Target sequence, a cupin-superfamily mannose-6-phosphate isomerase-like protein from Roseimicrobium gellanilyticum: MNLQFFPLSKQKRNRPYWGVMRFLGRMARDTTMYAVDFKDDSPHLWHYHKQDELIVVVKGEIEQAVLLPDGRIQKKKLKAGASVQLPKGTRHSARPEQPGTQVVFTIKGGDGIYRAYDEEGEWVGPGDLREG

Starting design, a 94-residue minibinder: GILKKFLKEMAEVGMDEEDAKDIVEILYMITMISDRDELKERVKEIVEKYGLTKEQMKVVIELAKELIEYYKDRDPEFSENMKDVFEVFEEVAS

Modelled complex:
Amino acid sequence: MNLQFFPLSKQKRNRPYWGVMRFLGRMARDTTMYAVDFKDDSPHLWHYHKQDELIVVVKGEIEQAVLLPDGRIQKKKLKAGASVQLPKGTRHSARPEQPGTQVVFTIKGGDGIYRAYDEEGEWVGPGDLREG
Amino acid sequence: GILKKFLKEMAEVGMDEEDAKDIVEILYMITMISDRDELKERVKEIVEKYGLTKEQMKVVIELAKELIEYYKDRDPEFSENMKDVFEVFEEVAS
Repeated sequence: MNLQFFPLSKQKRNRPYWGVMRFLGRMARDTTMYAVDFKDDSPHLWHYHKQDELIVVVKGEIEQAVLLPDGRIQKKKLKAGASVQLPKGTRHSARPEQPGTQVVFTIKGGDGIYRAYDEEGEWVGPGDLREG
Repeated sequence: GILKKFLKEMAEVGMDEEDAKDIVEILYMITMISDRDELKERVKEIVEKYGLTKEQMKVVIELAKELIEYYKDRDPEFSENMKDVFEVFEEVAS
């Protein structure tokens, strides 16, 4: 599938450590969509959003890991066309399983709020702002 | 660093730490909005949602300035995008 239904080359980009992210649009003031091209072999490490999230794999494959309430980790490989809904507060991570993996994710409740903490429990900020 | 300083300064002007983290995370995401009118509307929504006071707006604007300078040589694209966010926050705060 080709994600060129609008000129993505014209969209501003953030370059977090795991890939290239673009804002795709917003509907009804509360539903915001983003696209991510994963950098090869670069997982999006454990984080959560304060909003419900839907992730759709557009190209390639991810391994989605979710931390369940009982402390178990559930992993599932998602190929293009597959999706997963993550309730707000669900800690999760994603690893691209092949080059050129792309996802679209949707956040309900406004702009995405990416919340991550390091192994010591310290807030690390979003994307590449950790050093700020 | 810059982010921890921001949390402390926002606490000094009455913002809850969790809300201050939200602000930083949202600022990162809205740098990707290319349309100036959309960005301005989004900033107004943020001000309303978090009830940002004039003092809190000044701290947010200062954060943006610090990030612009810090990333000027480290991630010039992000630094330039944050300039747009900074300008819109100044417009809304005026």

The site combines a strand surface, around target M21, F23 and Y34, with loops carrying target K12 to R15, D111 to R115 and W123 to L129. The binder lays helix 2 across it, with its other helices reaching the edges. Every structure and binding outcome here is computed by a prediction model, not measured. Residues belong to the binder unless marked as the target's.

The predicted verdict on the first variant, M29->K with S34->D, is essentially unchanged binding. On helix 2, methionine lies against target M21, Y34 and G112, whereas lysine finds a hydrogen bond to the backbone of target Y114. Loop residue 34 stays against target K12 but loses its hydrogen bond there. Gains and losses may cancel, and the starting design remains the baseline.

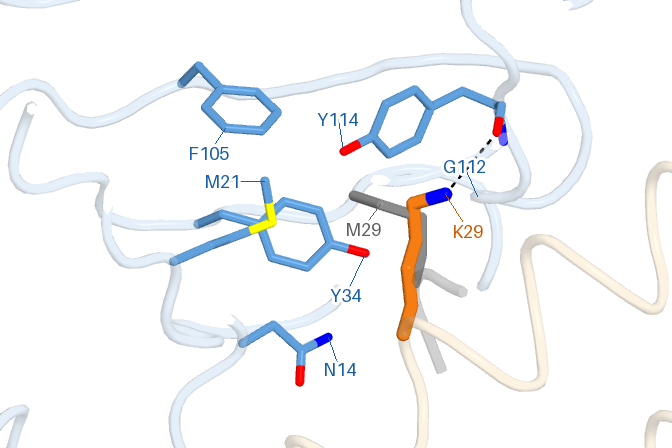
M29->K near target M21, Y34 and Y114, with the old side chain gray, the new one orange and target residues blue. Only one of the repeated predictions is pictured each time, with dashes for its possible hydrogen bonds; the description keeps to bonds found in a majority of the models.

Y71->Q with D84->E makes predicted binding stronger. On helix 4, glutamine gives up the ring's contact with target L129 but still hydrogen-bonds to target D128. On helix 5, the longer acid keeps the salt bridge to target K12. These similar contacts do not readily explain the gain. Both substitutions enter the baseline.

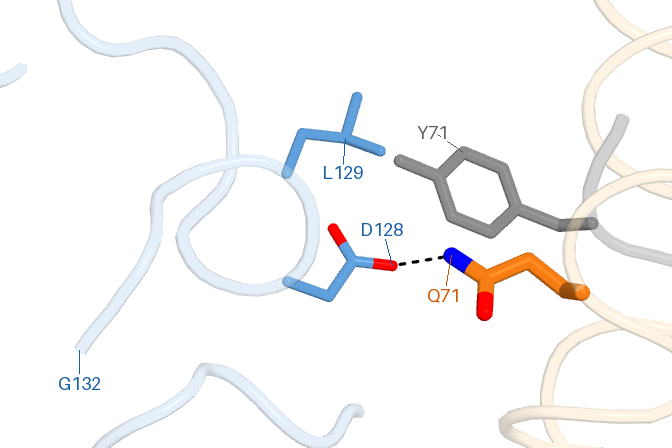
Y71->Q beside target D128, L129 and G132.

According to the model, combining E25->R, M29->Q, K49->R and E77->P greatly decreases binding. No reliable pose emerges, so we can reason only from the old contacts. E25 sits against target R115 and hydrogen-bonds to target W123, M29 covers target F23 and Y34, K49 pairs with target D111, and E77 pairs with target R13 and R15. Losing acids beside those arginines is plausibly costly, and proline may disturb helix 5.

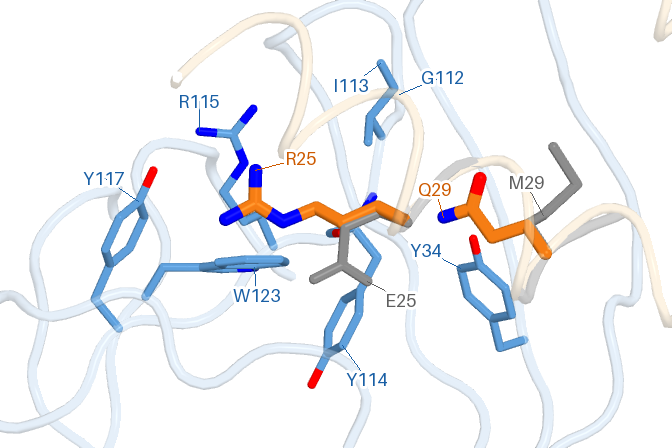
E25->R and M29->Q laid onto the earlier pose, near target Y34, Y114, R115 and W123.

The variant carrying V24->Y, I33->W, S34->Q and N81->E is predicted to be strongly affinity-lowering. It cannot be placed on the target with confidence. V24 normally fits against target W123 and P126, while the other three lie near target K12. The large rings may simply not fit, though no single substitution can be blamed.

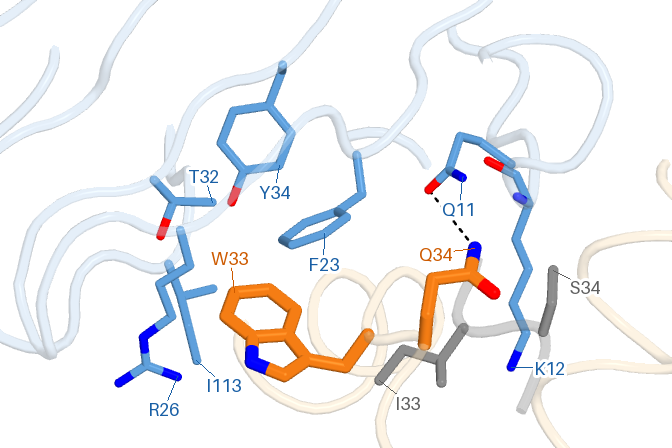
I33->W and S34->Q near target Q11, K12 and F23.

Introducing I2->M and L67->F is expected to raise binding. Residue 2, on helix 1, has no persistent partner before or after. On helix 4, leucine only grazes target L129, whereas phenylalanine rests on target P126. An aromatic ring against proline is an attractive explanation, but its effect is not isolated. Both substitutions are carried forward.

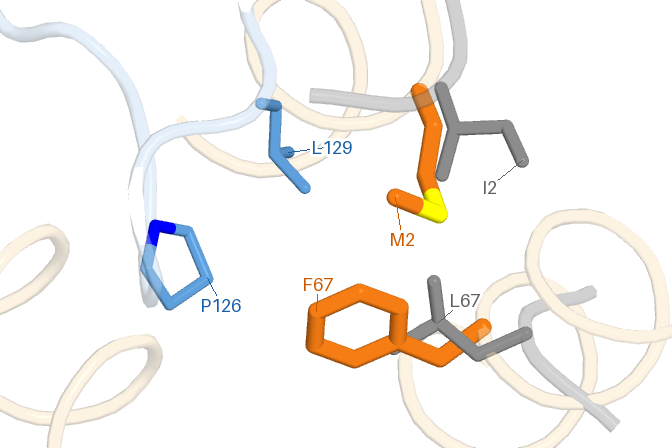
L67->F and I2->M, shown with target P126 and L129.

For E25->N, S34->E, R42->E and F78->N, the computed binding outlook is negative. The shorter N25 keeps the hydrogen bond to target W123 but lets go of target I113, Y114 and P126, and residue 34 loses its bond to the backbone of target K10. E42 gains a salt bridge to target R29, and N78 swaps packing for a hydrogen bond at target N14, apparently without compensating.

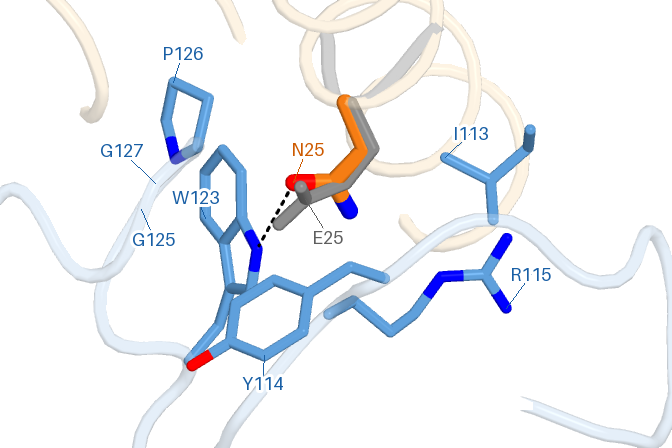
E25->N among target I113, Y114, R115, W123 and P126.

The modelled verdict on E25->L with N81->S is sharply reduced binding. Leucine still meets target Y114 and P126, but its side chain cannot hydrogen-bond to target W123. Serine hardly reaches target K12, where asparagine rested, and the whole pose shifts. I suspect that a greasy side chain alone cannot hold position 25 in register.

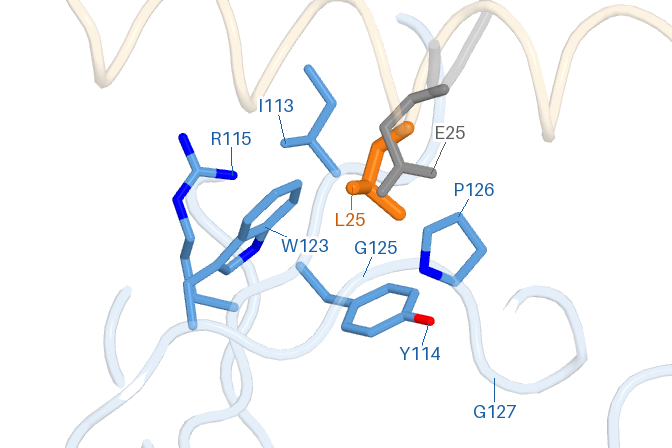
E25->L beside target Y114, W123 and P126.

D22->A with F67->Y makes predicted binding much weaker. On helix 2, alanine removes a salt bridge to target R115 and most of the contact with target I113. Tyrosine only skims target P126, where phenylalanine sat snugly. Either the missing charge or the added hydroxyl could be responsible.

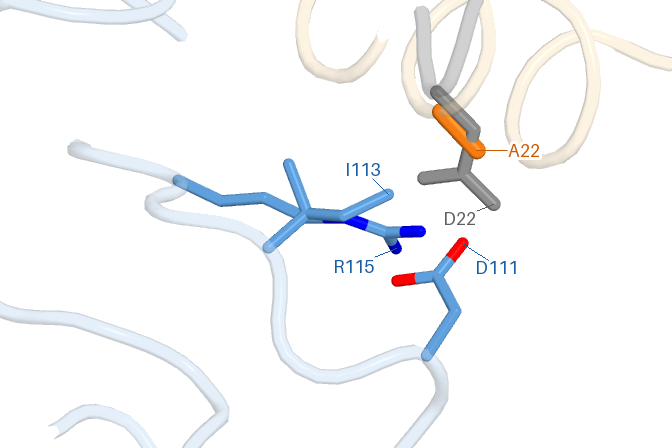
D22->A near target D111, I113 and R115.

According to the model, M29->P, R42->E, K49->A and Y50->W together decrease binding severely. There is no trustworthy pose to inspect. Proline probably distorts helix 2 where methionine meets target F23 and Y34, and alanine cannot keep the salt bridge from helix 3 to target D111.

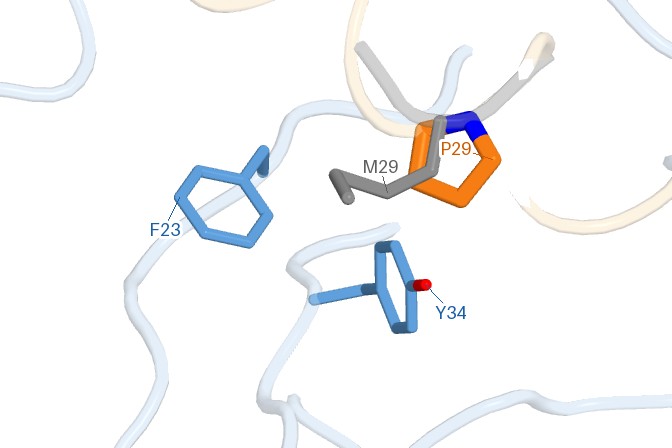
M29->P laid onto the earlier pose, beside target F23 and Y34.

The variant with T31->S and E38->D is computed to be affinity-lowering. Serine preserves the hydrogen bond from helix 2 to target N14, and residue 38, on helix 3, loses only a glancing contact with target F6. The contacts leave this decline unexplained.

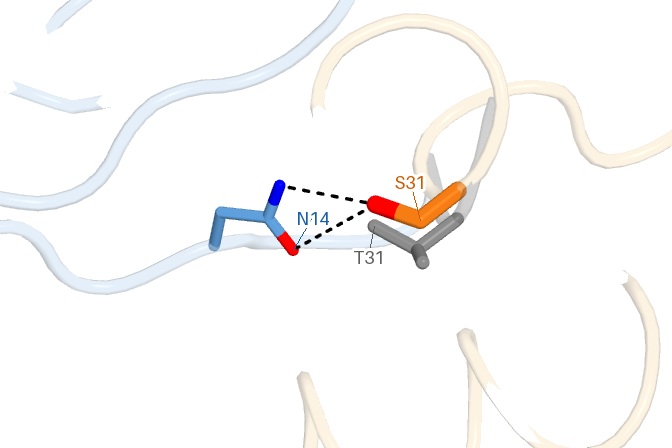
T31->S beside target N14.

Introducing Y28->W and F67->K is expected to lower binding substantially. On helix 2, tryptophan retains target N14 and P126, loses target G127, and spreads onto target M21, Y114 and L129. Lysine leaves target P126 for the backbone of target L129. Meanwhile M29 comes off target F23, so the broader reach at 28 may come at the expense of neighbouring packing.

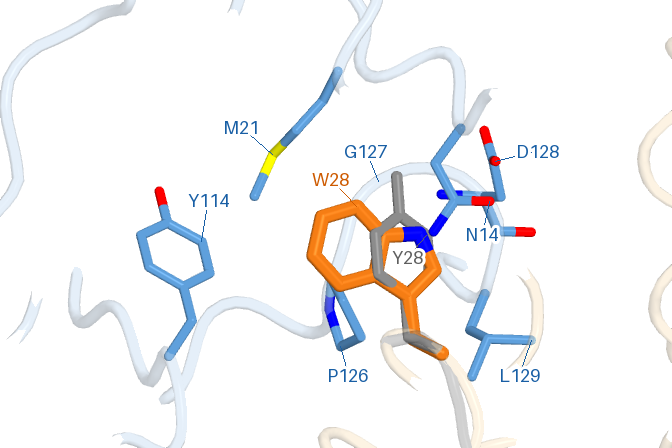
Y28->W among target N14, M21, Y114, P126 and L129.

For M15->I, S34->N, Q56->K and Q71->Y, the predicted binding outlook is positive. N34 lies against target Q11 and hydrogen-bonds to the backbone of target K12, replacing serine's bond to target K10. The restored Y71 brushes target P126 and L129, while residues 15 and 56 have no lasting target contact. Helix 1 also gains backbone hydrogen bonds to target E131, although F67 leaves target P126. The credit cannot be divided, and all four join the baseline.

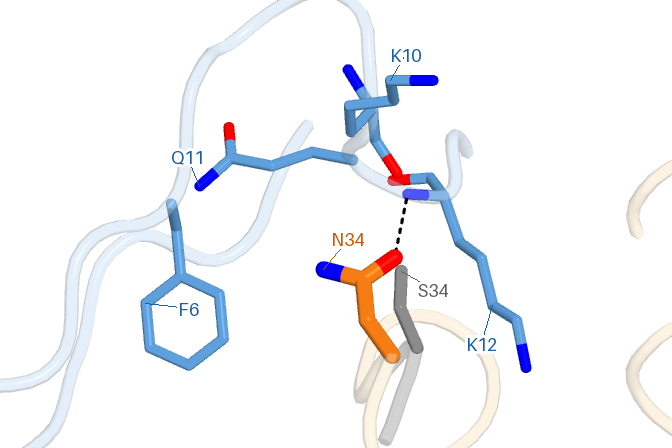
S34->N near target K10, Q11 and K12.

The computed verdict on M29->L with N81->W is greatly reduced binding. Leucine keeps target Y34 but trades target F23 for target G112, while tryptophan extends from target K12 onto target R13. T31 loses its hydrogen bond to target N14. Branching at 29 or bulk at 81 may unseat this end of helix 2.

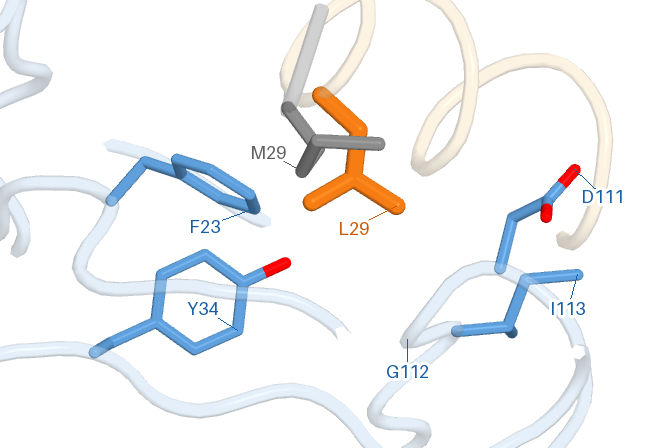
M29->L beside target F23, Y34 and G112.

I15->L with D19->N makes little difference to predicted binding. Neither the loop position nor the helix 2 position engages the target steadily, before or after, which fits the result. The baseline stays as it is.

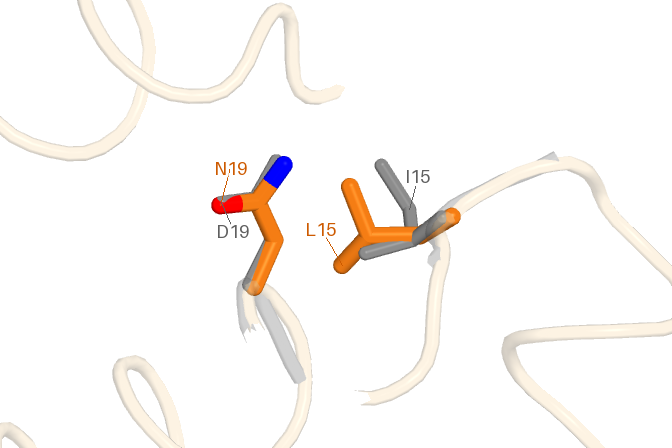
I15->L and D19->N, with no target residue close enough to draw.

According to the model, the set E25->Q, E38->M, D75->Q and E77->Q decreases binding steeply. Q25 hydrogen-bonds to the backbone of target G112 instead of to target W123. Neutralizing 75 and 77 removes their salt bridges to the target's R13 and R15 patch. M38 gains packing against target F6 and F23, but that seems poor compensation for stripping acids from a binder facing such basic loops.

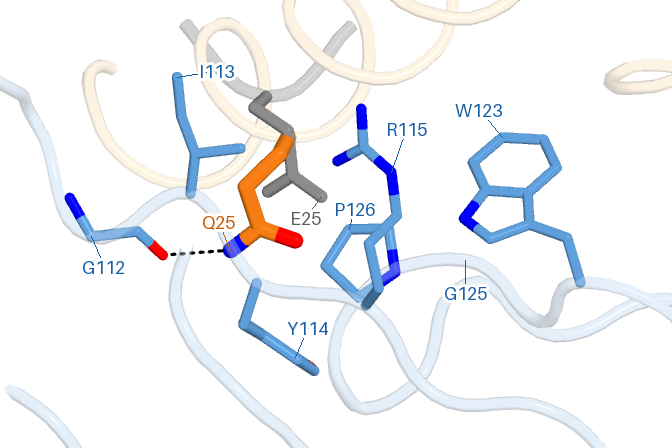
E25->Q near target G112, I113, Y114 and W123.

The variant pairing E25->R with Y28->F is predicted to be strongly affinity-lowering. Arginine loses target I113 and W123 and bonds to the backbone of target P126. F28 keeps the backbone hydrogen bond to target N14, but its ring leaves target N14 and G127 for target D128 and L129. Helix 1 also loses its bonds to target E131. Charge reversal near target R115 is a plausible cause, though the lost hydroxyl may contribute.

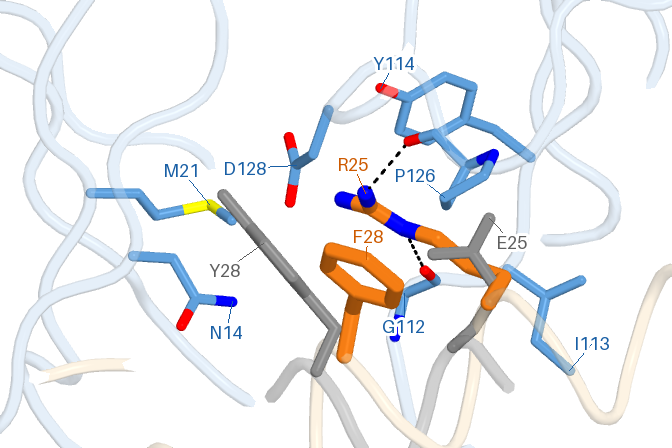
E25->R and Y28->F among target N14, I113, Y114, P126 and D128.

The best design therefore carries I2->M, M15->I, S34->N, Q56->K, L67->F and D84->E, with position 71 back at tyrosine. Its predicted binding is far better than the starting design's, and its interface is modelled with confidence.

Final sequence: GMLKKFLKEMAEVGIDEEDAKDIVEILYMITMINDRDELKERVKEIVEKYGLTKEKMKVVIELAKEFIEYYKDRDPEFSENMKEVFEVFEEVAS

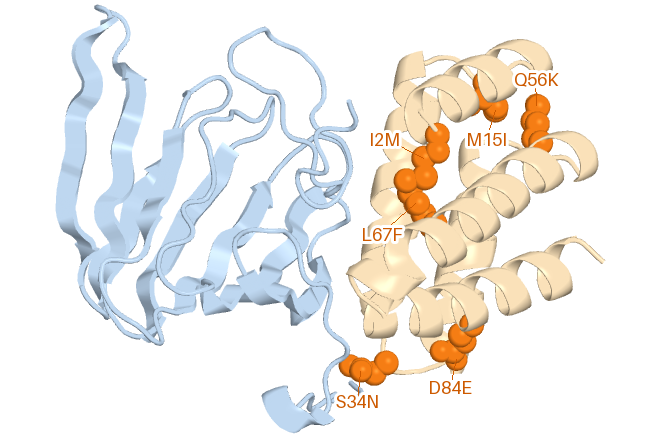
The final complex, with the target pale blue, the binder pale orange and side chains that differ from the start as orange spheres.

Against this target, the predictions favor a binder built around a well-seated helix 2. They favor an acid at 22 for target R115, a compact V24 against target W123 and P126, and glutamate at 25, which reaches target I113 and Y114 while hydrogen-bonding to target W123. Every variant replacing E25 fares worse, although each carries other substitutions too. Y28 and T31 hold target N14, and the flexible M29 and M32 cover target F23 and Y34. Lysine at 29 is tolerated in one variant, and M32 is never varied.

Around that core, the predictions favor acids at 75, 77 and 84 facing target K12, R13 and R15, a lysine at 49 for target D111, and a neutral hydrogen-bonding residue at 34. L3, L7 and Y70 supply hydrophobic cover around target W123 and L129, with phenylalanine the favored choice at 67. With the caution that these substitutions all come in groups, the things to avoid are removing acids beside the basic loops, putting proline in helix 2, and enlarging side chains that already fit.